Client: My target is a large polyvalent protein-associated domain-containing protein, and my binder is an antibody Fv.

Target: MKKWVENKELYGAVVHTLVFGHHGEDPEVIVALFRDSEGDWFTTSNVLNTYWDLLTGKEVCEHDAKMMVEEMVYDHFADEKRYYEEICEEFDNAGGE

Starting design: VH: EVQLVQSGAEVKKPGSSVKVSCKASGGAFRFSEISWVRQAPGQGLEWMGGIFPIFGQANYAQKFQGRVTITADESTSTAYMELSSLRSEDTAVYYCARFLPLEEDTDIWGQGTLVTVSS VL: NFMLTQPHSVSESPGKTVTISCTRSSGSIDTDFFYWYQQRPGSAPTTVIYRTNKPPSGVPDRFSGSIDSSSNSASLTISGLKTEDEADYYCQSLAKKNRQEVFGGGTKLTVL

Folding the sequences together gives this model.
């Protein structure tokens, strides 16, 4: 299932990774979330098409920053689900049934 | 202390390939982007591509798409850039750089690798 | 995609202030971070400004960076110029949408 993992990095920086566990497979890192020394939140993710983008400012706590990321991930996969449903409908419609 | 140490200079013939290594020491490799930037004699800096080792995905400048392959080996903290179908205009110094928003001393550049392409 | 345009060269006297511009050709500059690199002959570049306006540890605070939305440009400002500041300076921006890095053409700073 999904979980957040903390990774302590150079100079004491903490990188938070959102990890999905697939049944029978190694966990997949979906998003990396980082709070810089000034408190601003940044993210990078192939899924979200972000590249250490500013997520939100220093007034946002860790819990809320993680919730923002989870919402973005959900929205991405909800859009993907809708897309594949449309593809399946194309095959149903093409059959003239 | 974080350092990027690159492989040594190379002399290549047109049509061949070159593979340059970039070893990171003293710091996190996994969460940094390793970018490759080249500089032809008397010219400016030109981005070729980069890789995030944690995601295993490389991004390439459009100009080099199809000719450049960038990889990373987490076990050795080493990134690689391979440029194929070499031409004389590929003669340049090739730099790796650790591009970072993670820490304040973020962009660390390797020493550069001269690749000379000549008949 | 966009280009970053810098003046080819600038010069100023020791103790004075110089500003090197970096103008984005298309799209708004407001959403991007800018980076500035110093390169002396025969050496690898070094970072003097990251994330638009932040000097790294060990870089003097007389190096500063800024954004001007009205001219769609970033600027590197060096005050109290010293002869050791004579170098080539490059701006860089991230085209975050396509994960592309874009460099300016470079500016040769001469301290007279």
């Amino acid at each position: 299932m999904k979980k957040w993992v903390e990774n302590k990095e150079l100079y004491g920086a903490v990188v938070h990774t959102l990890v999905f566990g697939h049944h029978g497979e190694d966990p997949e890192v979906i998003v990396a979330l980082f709070r810089d020394s000034e408190g601003d939140w940044f993210t990078t993710s192939n899924v979200l098409n972000t590249y250490w983008d500013l997520l939100t400012g220093k007034e946002v706590c860790e819990h809320d920053a993680k919730m923002m990321v989870e919402e973005m991930v959900y929205d991405h996969f909800a859009d993907e689900k809708r897309y594949y449903e449309e593809i399946c409908e194309e095959f149903d419609n093409a059959g003239g049934e | 202390e974080v350092q990027l140490v690159q492989s040594g200079a190379e002399v290549k013939k047109p049509g061949s390939s070159v593979k340059v290594s970039c070893k990171a020491s003293g710091g996190a490799f996994r969460f940094s982007e390793i970018s490759w930037v080249r500089q032809a004699p008397g010219q400016g800096l030109e981005w070729m591509g980069g890789i995030f080792p944690i995601f295993g995905q490389a991004n390439y400048a459009q100009k080099f798409q199809g000719r450049v392959t960038i990889t990373a080996d987490e076990s050795t903290s080493t990134a690689y850039m391979e440029l194929s179908s070499l031409r004389s205009e590929d003669t340049a110094v090739y730099y790796c750089a650790r591009f970072l928003p993670l820490e304040e001393d973020t962009d660390i550049w390797g020493q550069g690798t001269l690749v000379t392409v000549s008949s | 995609n966009f280009m970053l345009t810098q003046p080819h060269s600038v010069s100023e006297s020791p103790g004075k202030t110089v500003t090197i511009s970096c103008t984005r050709s298309s799209g708004s500059i407001d959403t991007d971070f800018f980076y500035w690199y110093q390169q002396r002959p025969g050496s690898a570049p070094t970072t003097v400004i990251y994330r638009t306006n932040k000097p790294p540890s060990g870089v003097p605070d007389r190096f500063s960076g800024s954004i001007d939305s009205s001219s769609n440009s970033a600027s590197l400002t060096i005050s109290g110029l010293k002869t050791e500041d004579e170098a080539d300076y490059y701006c860089q921006s991230l085209a975050k949408k396509n994960r592309q890095e874009v460099f300016g053409g470079g500016t040769k700073l001469t301290v007279l």

Where do they meet?

Consultant: The site is mostly strands, plus loops that include target Tyr51 and Trp52. The heavy chain (HC) lies against both rings, while the light chain (LC) reaches Tyr51, Phe42 and the acidic Asp36 and Glu38. All structures and outcomes here are computed, not measured. Numbering runs sequentially along each chain rather than by an antibody scheme, and residues without HC or LC belong to the target.

Client: In the first round, does LC Phe33Val bind the target more tightly than the starting design?

Consultant: No, predicted binding is essentially unchanged, so the start remains the working design. LC Phe33 rests on target Phe42, whereas the smaller valine finds no lasting partner. The salt bridge from LC Lys54 to Glu38 also goes, and HC Phe55 gains contact with Ser45. The ring seems dispensable in this setting.

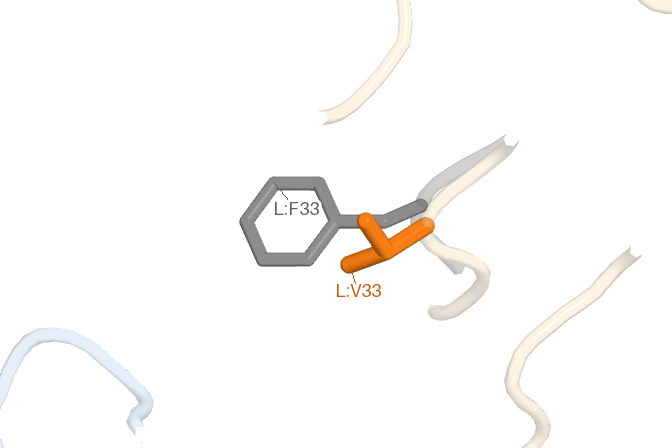
LC Phe33Val, with the old binder overlaid on the new pose: old side chain gray, new orange, and no target residue (blue in close-ups) near enough to draw. The close-ups each come from a single predicted structure, whose polar contacts are dashed; the text goes by what most predictions agree on, which may be fewer bonds.

Client: Should I consider HC Phe55Val + HC Glu103Asp a downgrade?

Consultant: No, a predicted upgrade, and it becomes the working design. HC Val55 keeps the phenylalanine's contact with target Thr44 but gives up Val29. The shortened acid brushes Tyr11 instead of Phe34. The binder repositions, losing some packing while the HC Ile51 backbone gains a hydrogen bond to Tyr51, HC Glu33 meets Trp52 and HC Phe52 meets Phe34. A better seat on these aromatics may explain the gain, though neither edit can be credited alone.

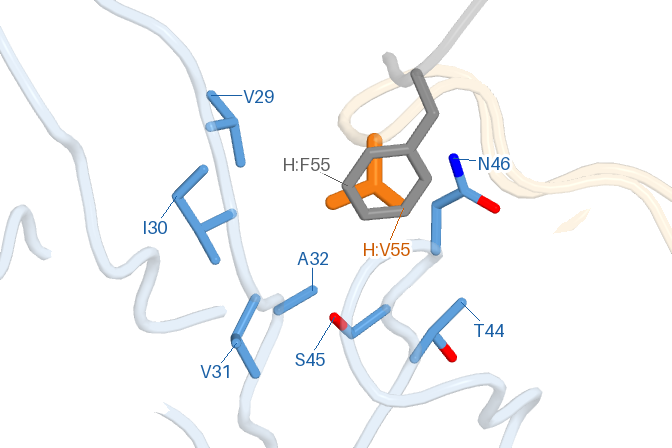
HC Phe55Val near target Val29, Thr44, Ser45 and Asn46.

Client: How does HC Glu33Asp alter recognition of the target?

Consultant: Predicted recognition worsens, so glutamate stays. It hydrogen-bonds to target Tyr51 and lies against both Tyr51 and Trp52. Aspartate hydrogen-bonds to both but packs only against Tyr51. The pose moves, costing the HC Ile51 backbone bond and the Thr44 contacts of HC Val55 and HC Gln57. The shorter acid may pull the neighbouring loop out of place.

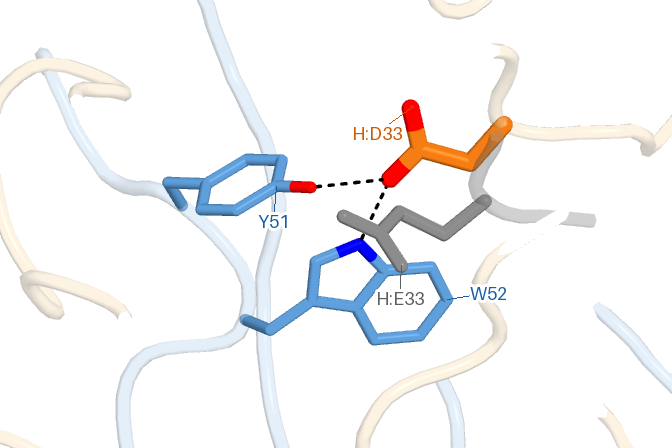
HC Glu33Asp beside target Tyr51 and Trp52.

Client: True or false: with HC Ile51Pro + LC Phe33Tyr + LC Tyr50Lys + LC Asn98Arg, the binder no longer binds as well.

Consultant: True, it is predicted to bind far less well, and the set is dropped. Beforehand, the HC Ile51 and LC Asn98 backbones bond to target Tyr51 and Asp53 respectively, LC Phe33 meets Phe42, and LC Tyr50 grazes Ser37 and Glu38. The variant cannot be placed reliably. Proline lacks a backbone NH and could disturb the bond to Tyr51, but any of the edits may contribute.

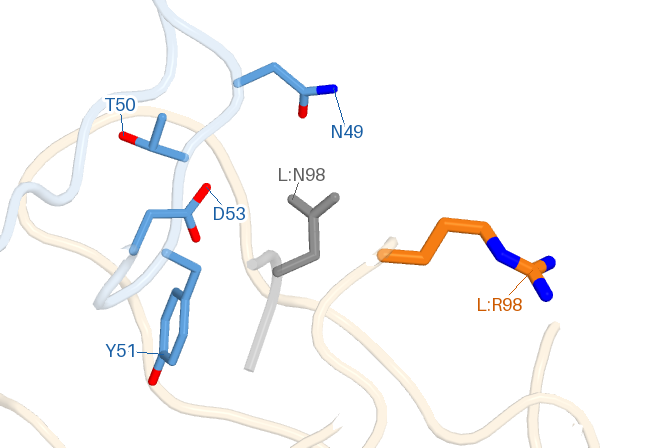
LC Asn98Arg, overlaid on the earlier pose, with target Asn49, Thr50, Tyr51 and Asp53.

Client: Pick the word for binding with HC Glu104Asn: stronger or weaker?

Consultant: Much weaker in the prediction, so glutamate stays. It hydrogen-bonds to target Ser37, while asparagine holds no stable contact, and LC Lys97 also leaves Asp53. Yet removing a negative charge beside Asp36 should ease repulsion, so the contacts do not readily explain so large a loss.

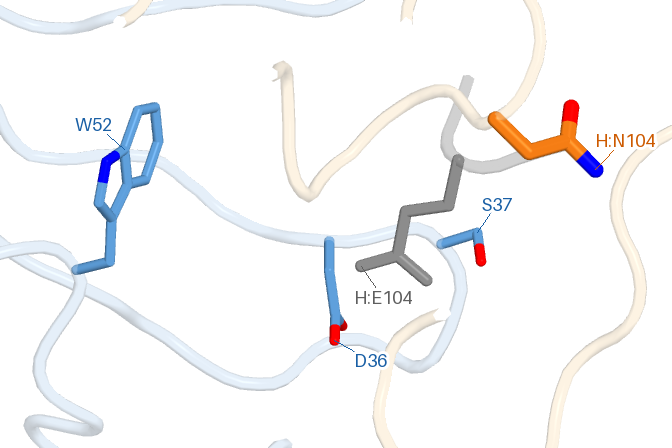
HC Glu104Asn with target Asp36, Ser37 and Trp52.

Client: Does HC Gln57Asn bind more tightly than the working design?

Consultant: Yes, it is predicted to, and it is carried forward. Glutamine simply leans on target Thr44, Asn46 and Tyr51. Asparagine keeps the Tyr51 contact and hydrogen-bonds to Thr44 and the Thr50 backbone. The shorter amide seems better placed for these polar partners, outweighing the loss of HC Val55 packing against Thr44 and of the HC Glu104 bond to Ser37.

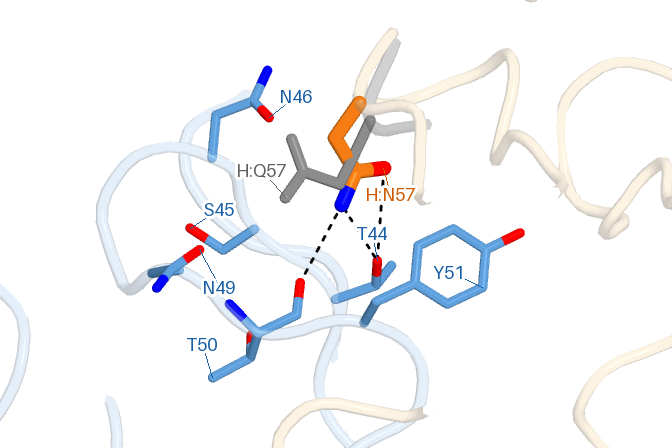
HC Gln57Asn among target Thr44, Asn46, Thr50 and Tyr51.

Client: Would HC Phe52Ile + HC Asp105Gly count as a downgrade?

Consultant: No, essentially a lateral move by prediction, and it is not adopted. Isoleucine keeps the ring's contacts with target Thr44, Tyr51 and Trp52 but loses Phe34. HC position 105 has no lasting contact either way. Trp52 gains HC Pro101 and the HC Phe31 backbone as partners while losing HC Glu33 and HC Phe99, which may amount to an even trade.

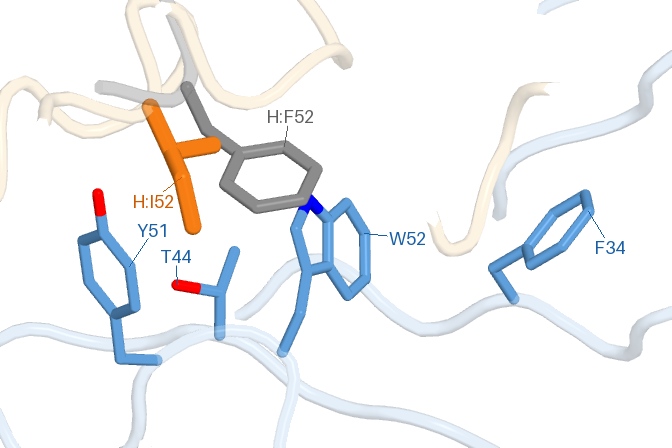
HC Phe52Ile with target Phe34, Thr44, Tyr51 and Trp52.

Client: What does LC Leu94Trp do to recognition?

Consultant: Modelled recognition worsens, and the working design stands. Leucine has no regular partner here, whereas tryptophan reaches target Tyr51 and Trp52. However, LC Arg99 leaves Trp52 and bonds to the Asn49 backbone, and LC Asn98 loses its backbone bond to Asp53. With these neighbours, the large ring may disrupt more than it adds.

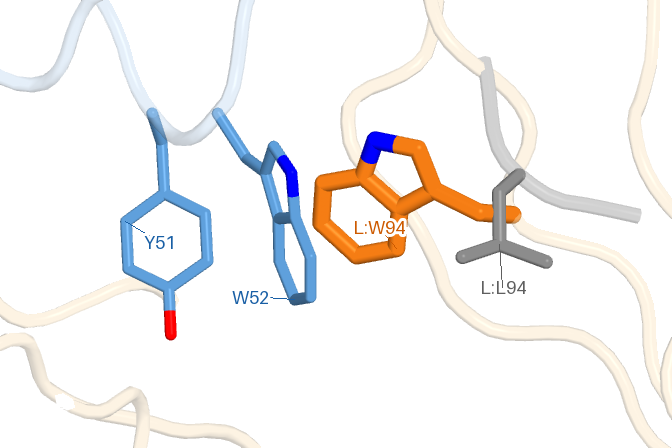
LC Leu94Trp beside target Tyr51 and Trp52.

Client: True or false: HC Arg98Tyr + HC Glu104Asp + LC Phe33Leu + LC Arg99Tyr leaves the binder binding less well.

Consultant: True, computed binding is far weaker, so none is kept. HC position 98 stays out of contact, HC Asp104 no longer sits close to target Asp36, and LC Leu33 loses Phe42. LC Tyr99 retains the arginine's contact with Tyr51 but not Trp52. In the altered pose, HC Glu33 and the HC Gly50 backbone lose their hydrogen bonds to Tyr51, a plausible cost that cannot be pinned on one edit.

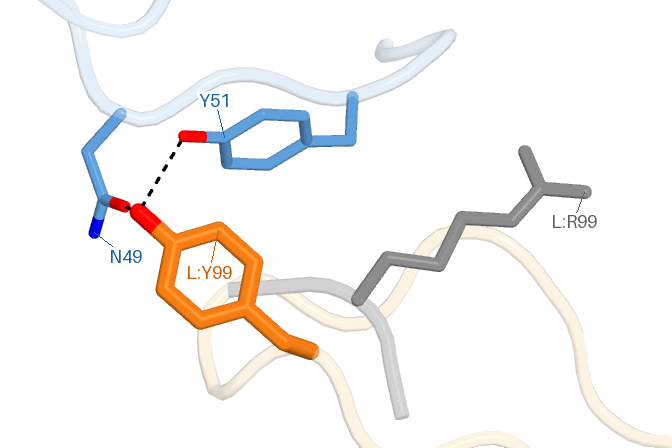
LC Arg99Tyr near target Asn49 and Tyr51, with the old binder overlaid on the new pose.

Client: Stronger or weaker with HC Leu100Thr + LC Arg99His?

Consultant: Weaker, as predicted, and the pair is set aside. Threonine loses the leucine's faint touch on target Trp52. Histidine keeps Tyr51 and trades the arginine's Trp52 contact for packing and hydrogen bonds with Asn49. The binder also moves, and HC Glu33 lets go of Tyr51 and Trp52, which may outweigh the new bonds.

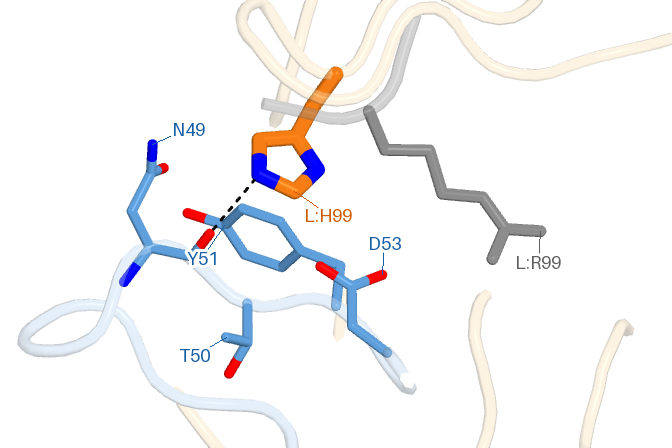
LC Arg99His near target Asn49, Thr50, Tyr51 and Asp53, with the old binder overlaid on the new pose.

Client: Does HC Ile51Val + HC Ile54Tyr + HC Leu100Met + LC Lys54Arg tighten binding?

Consultant: No, predicted binding is far weaker, and nothing carries forward. In the working design, HC Ile51 bonds to target Tyr51 through its backbone, HC Ile54 rests on Val29, HC Leu100 skims Trp52, and LC Lys54 pairs with Glu38. The variant has no trustworthy placement, so contacts cannot explain the loss.

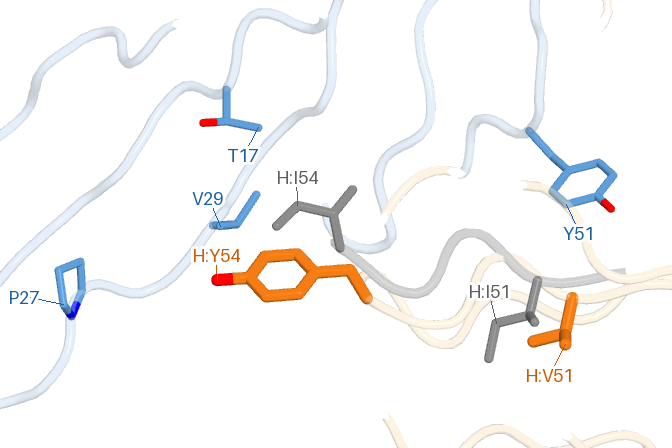
HC Ile54Tyr and HC Ile51Val with target Thr17, Pro27, Val29 and Tyr51.

Client: Is HC Leu102His + LC Lys97Ala a downgrade?

Consultant: Yes, a large predicted downgrade, so both are dropped. HC Leu102 nestles against target Ala13, Val14, Phe34 and Arg35, and LC Lys97 hydrogen-bonds to the Leu54 backbone. Polar histidine may suit that largely greasy patch poorly, and alanine has no side-chain donor. Both ideas are tentative, since the edits come together and the new pose is uncertain.

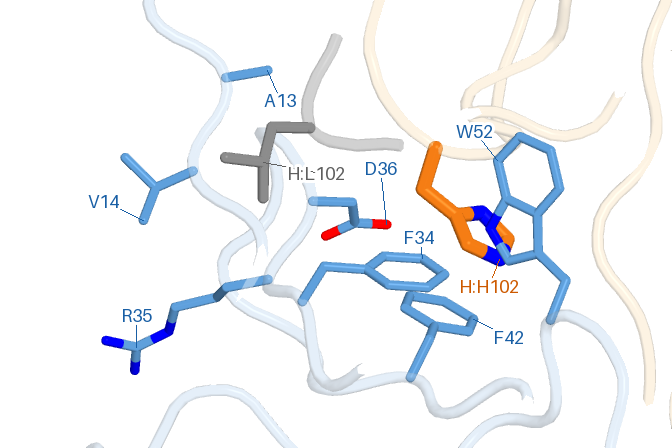
HC Leu102His, overlaid on the earlier pose, near target Ala13, Val14, Phe34 and Arg35.

Client: How does HC Ala28Gly + HC Phe52Ile + LC Leu94Trp + LC Arg99His alter recognition?

Consultant: Predicted recognition improves, making this the working design. HC Gly28 grazes target Leu10 as well as the alanine's neighbour Glu9. HC Ile52 again gives up Phe34 while keeping Thr44, Tyr51 and Trp52. LC Trp94 adds packing against Tyr51. LC His99 leaves Trp52, lies along Asn49, Thr50 and Tyr51, and bonds to the Asn49 and Tyr51 backbones. HC Phe31 also gains Thr17 and a backbone bond to Trp52.

Three of these edits appear in earlier rounds that bring no gain, so context evidently matters. Perhaps histidine accommodates the tryptophan better than arginine does, but no variant isolates that pairing.

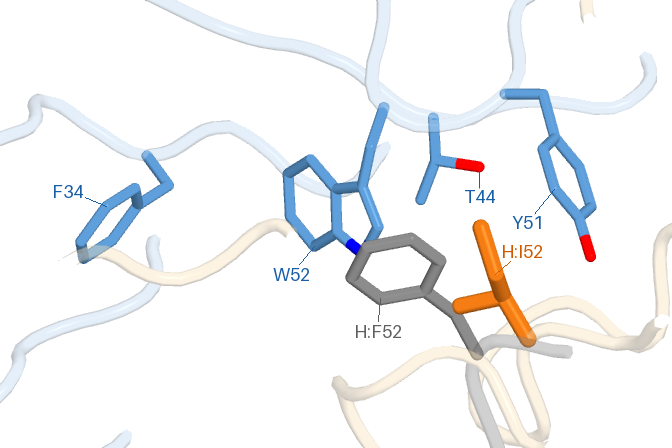
HC Phe52Ile amid target Phe34, Thr44, Tyr51 and Trp52.

Client: True or false: with HC Ile51Trp + LC Trp94Arg, binding falls below the working design's.

Consultant: True, far below in the prediction, and the pair is discarded. HC Trp51 keeps the backbone bond to target Tyr51, but LC Arg94 loses the tryptophan's packing there, and LC His99 loses its bond to that residue's backbone. Uncovering Tyr51 may be costly, though added bulk at HC position 51 could also matter.

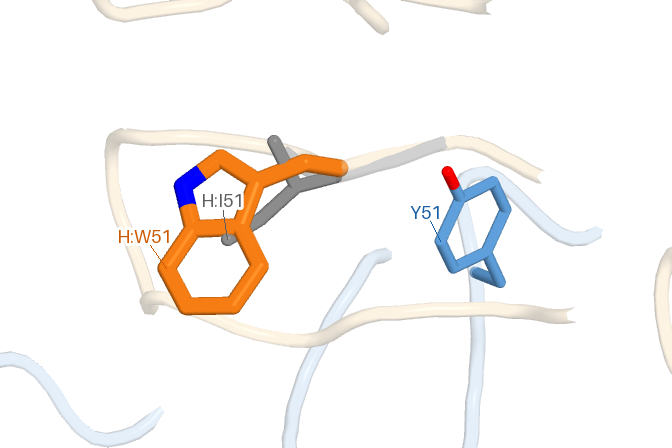
HC Ile51Trp beside target Tyr51.

Client: Which word fits HC Gly50Val + LC Trp94Phe: stronger or weaker?

Consultant: Weaker, by a wide computed margin, so neither stays. Valine touches target Tyr51 but loses the glycine's backbone hydrogen bond to it. The smaller LC Phe94 no longer holds Tyr51, and HC Glu33 loses both its bond and its packing there. A side chain at HC position 50 may crowd the tyrosine, although the two edits cannot be separated.

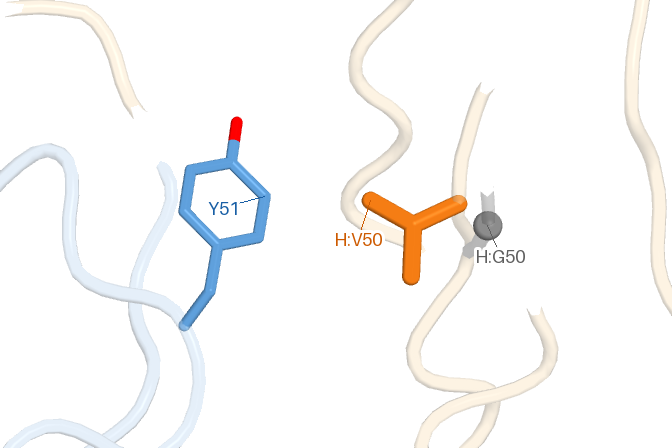
HC Gly50Val beside target Tyr51.

Client: Does HC Asp103Thr + LC His99Phe bind more tightly?

Consultant: No, binding is expected to be weaker, and the working design stands. Threonine reaches target Tyr11, where aspartate has no firm contact. Phenylalanine keeps Tyr51 packing but loses Asn49, Thr50 and the histidine's bonds to the target backbone. Its ring has no nitrogen for such bonds, which may be the larger effect.

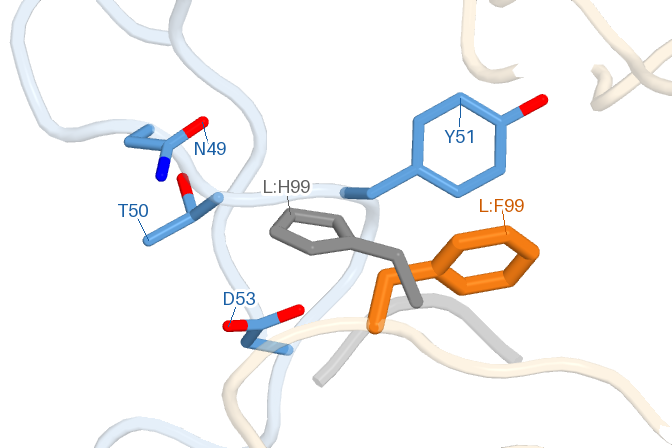
LC His99Phe with target Asn49, Thr50, Tyr51 and Asp53.

Client: On this working design, is HC Glu33Asp a downgrade?

Consultant: Yes, again a predicted downgrade, so glutamate remains. Both acids hydrogen-bond to target Tyr51 and pack against it. The losses lie elsewhere: the backbone pairing of LC Lys96 with Leu54, and the LC His99 bond to the Tyr51 backbone. LC Arg51 gains a salt bridge to Asp40, but the shorter reach again seems to unsettle other contacts.

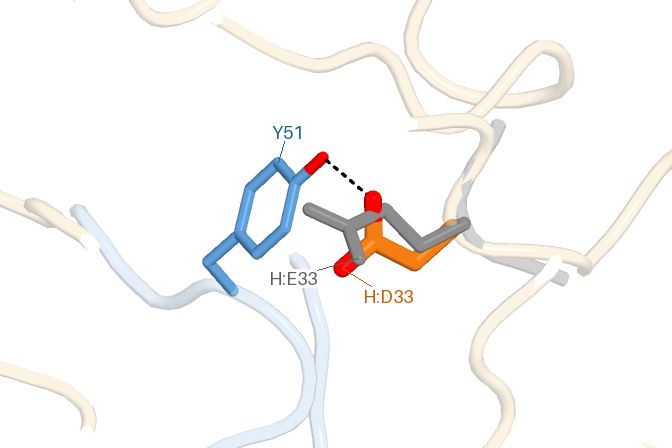
HC Glu33Asp beside target Tyr51.

Client: Which design comes out best overall?

Consultant: The one carrying HC Ala28Gly + HC Phe52Ile + HC Phe55Val + HC Gln57Asn + HC Glu103Asp + LC Leu94Trp + LC Arg99His. It is predicted to bind far better than the start, with moderate confidence in the modelled interface.

Final design: VH: EVQLVQSGAEVKKPGSSVKVSCKASGGGFRFSEISWVRQAPGQGLEWMGGIIPIVGNANYAQKFQGRVTITADESTSTAYMELSSLRSEDTAVYYCARFLPLDEDTDIWGQGTLVTVSS VL: NFMLTQPHSVSESPGKTVTISCTRSSGSIDTDFFYWYQQRPGSAPTTVIYRTNKPPSGVPDRFSGSIDSSSNSASLTISGLKTEDEADYYCQSWAKKNHQEVFGGGTKLTVL

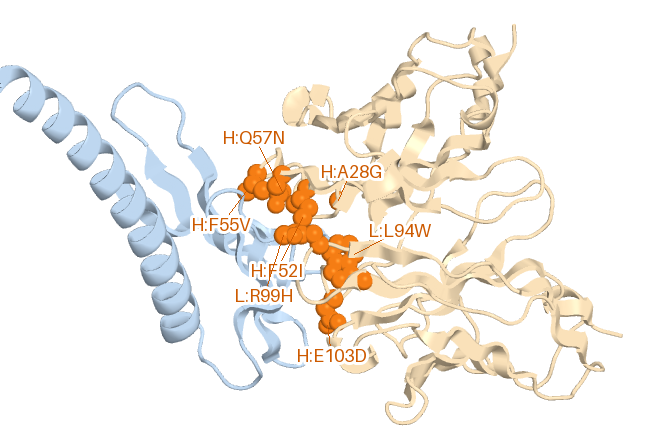
The whole final complex, with the target pale blue, the binder pale orange and side chains that differ from the start as orange spheres.

Client: So what does this target want from a binder?

Consultant: The predictions favor surrounding target Tyr51 with packing and hydrogen bonds. That means glutamate's reach at HC 33, backbone bonds from HC Gly50 and HC Ile51, and a short amide at HC 57. Tryptophan at LC 94 and a hydrogen-bonding histidine at LC 99 complete the enclosure, though they are favored only as part of a combined change.

Around that core, the favored design puts hydrophobic HC Ile52, HC Pro101 and HC Leu102 against Trp52, and HC Phe31 across the strands. LC Arg51 and LC Lys54 supply positive charge for Asp36 and Glu38. HC Glu104 is worth keeping, although the reason is unclear.

The predictions argue against shortening HC Glu33 and, less cleanly because the edits are grouped, against a side chain at HC 50, proline or bulk at HC 51, and polarity at HC 102. Above all, they disfavor new contacts gained at the expense of the hydrogen bonds around Tyr51.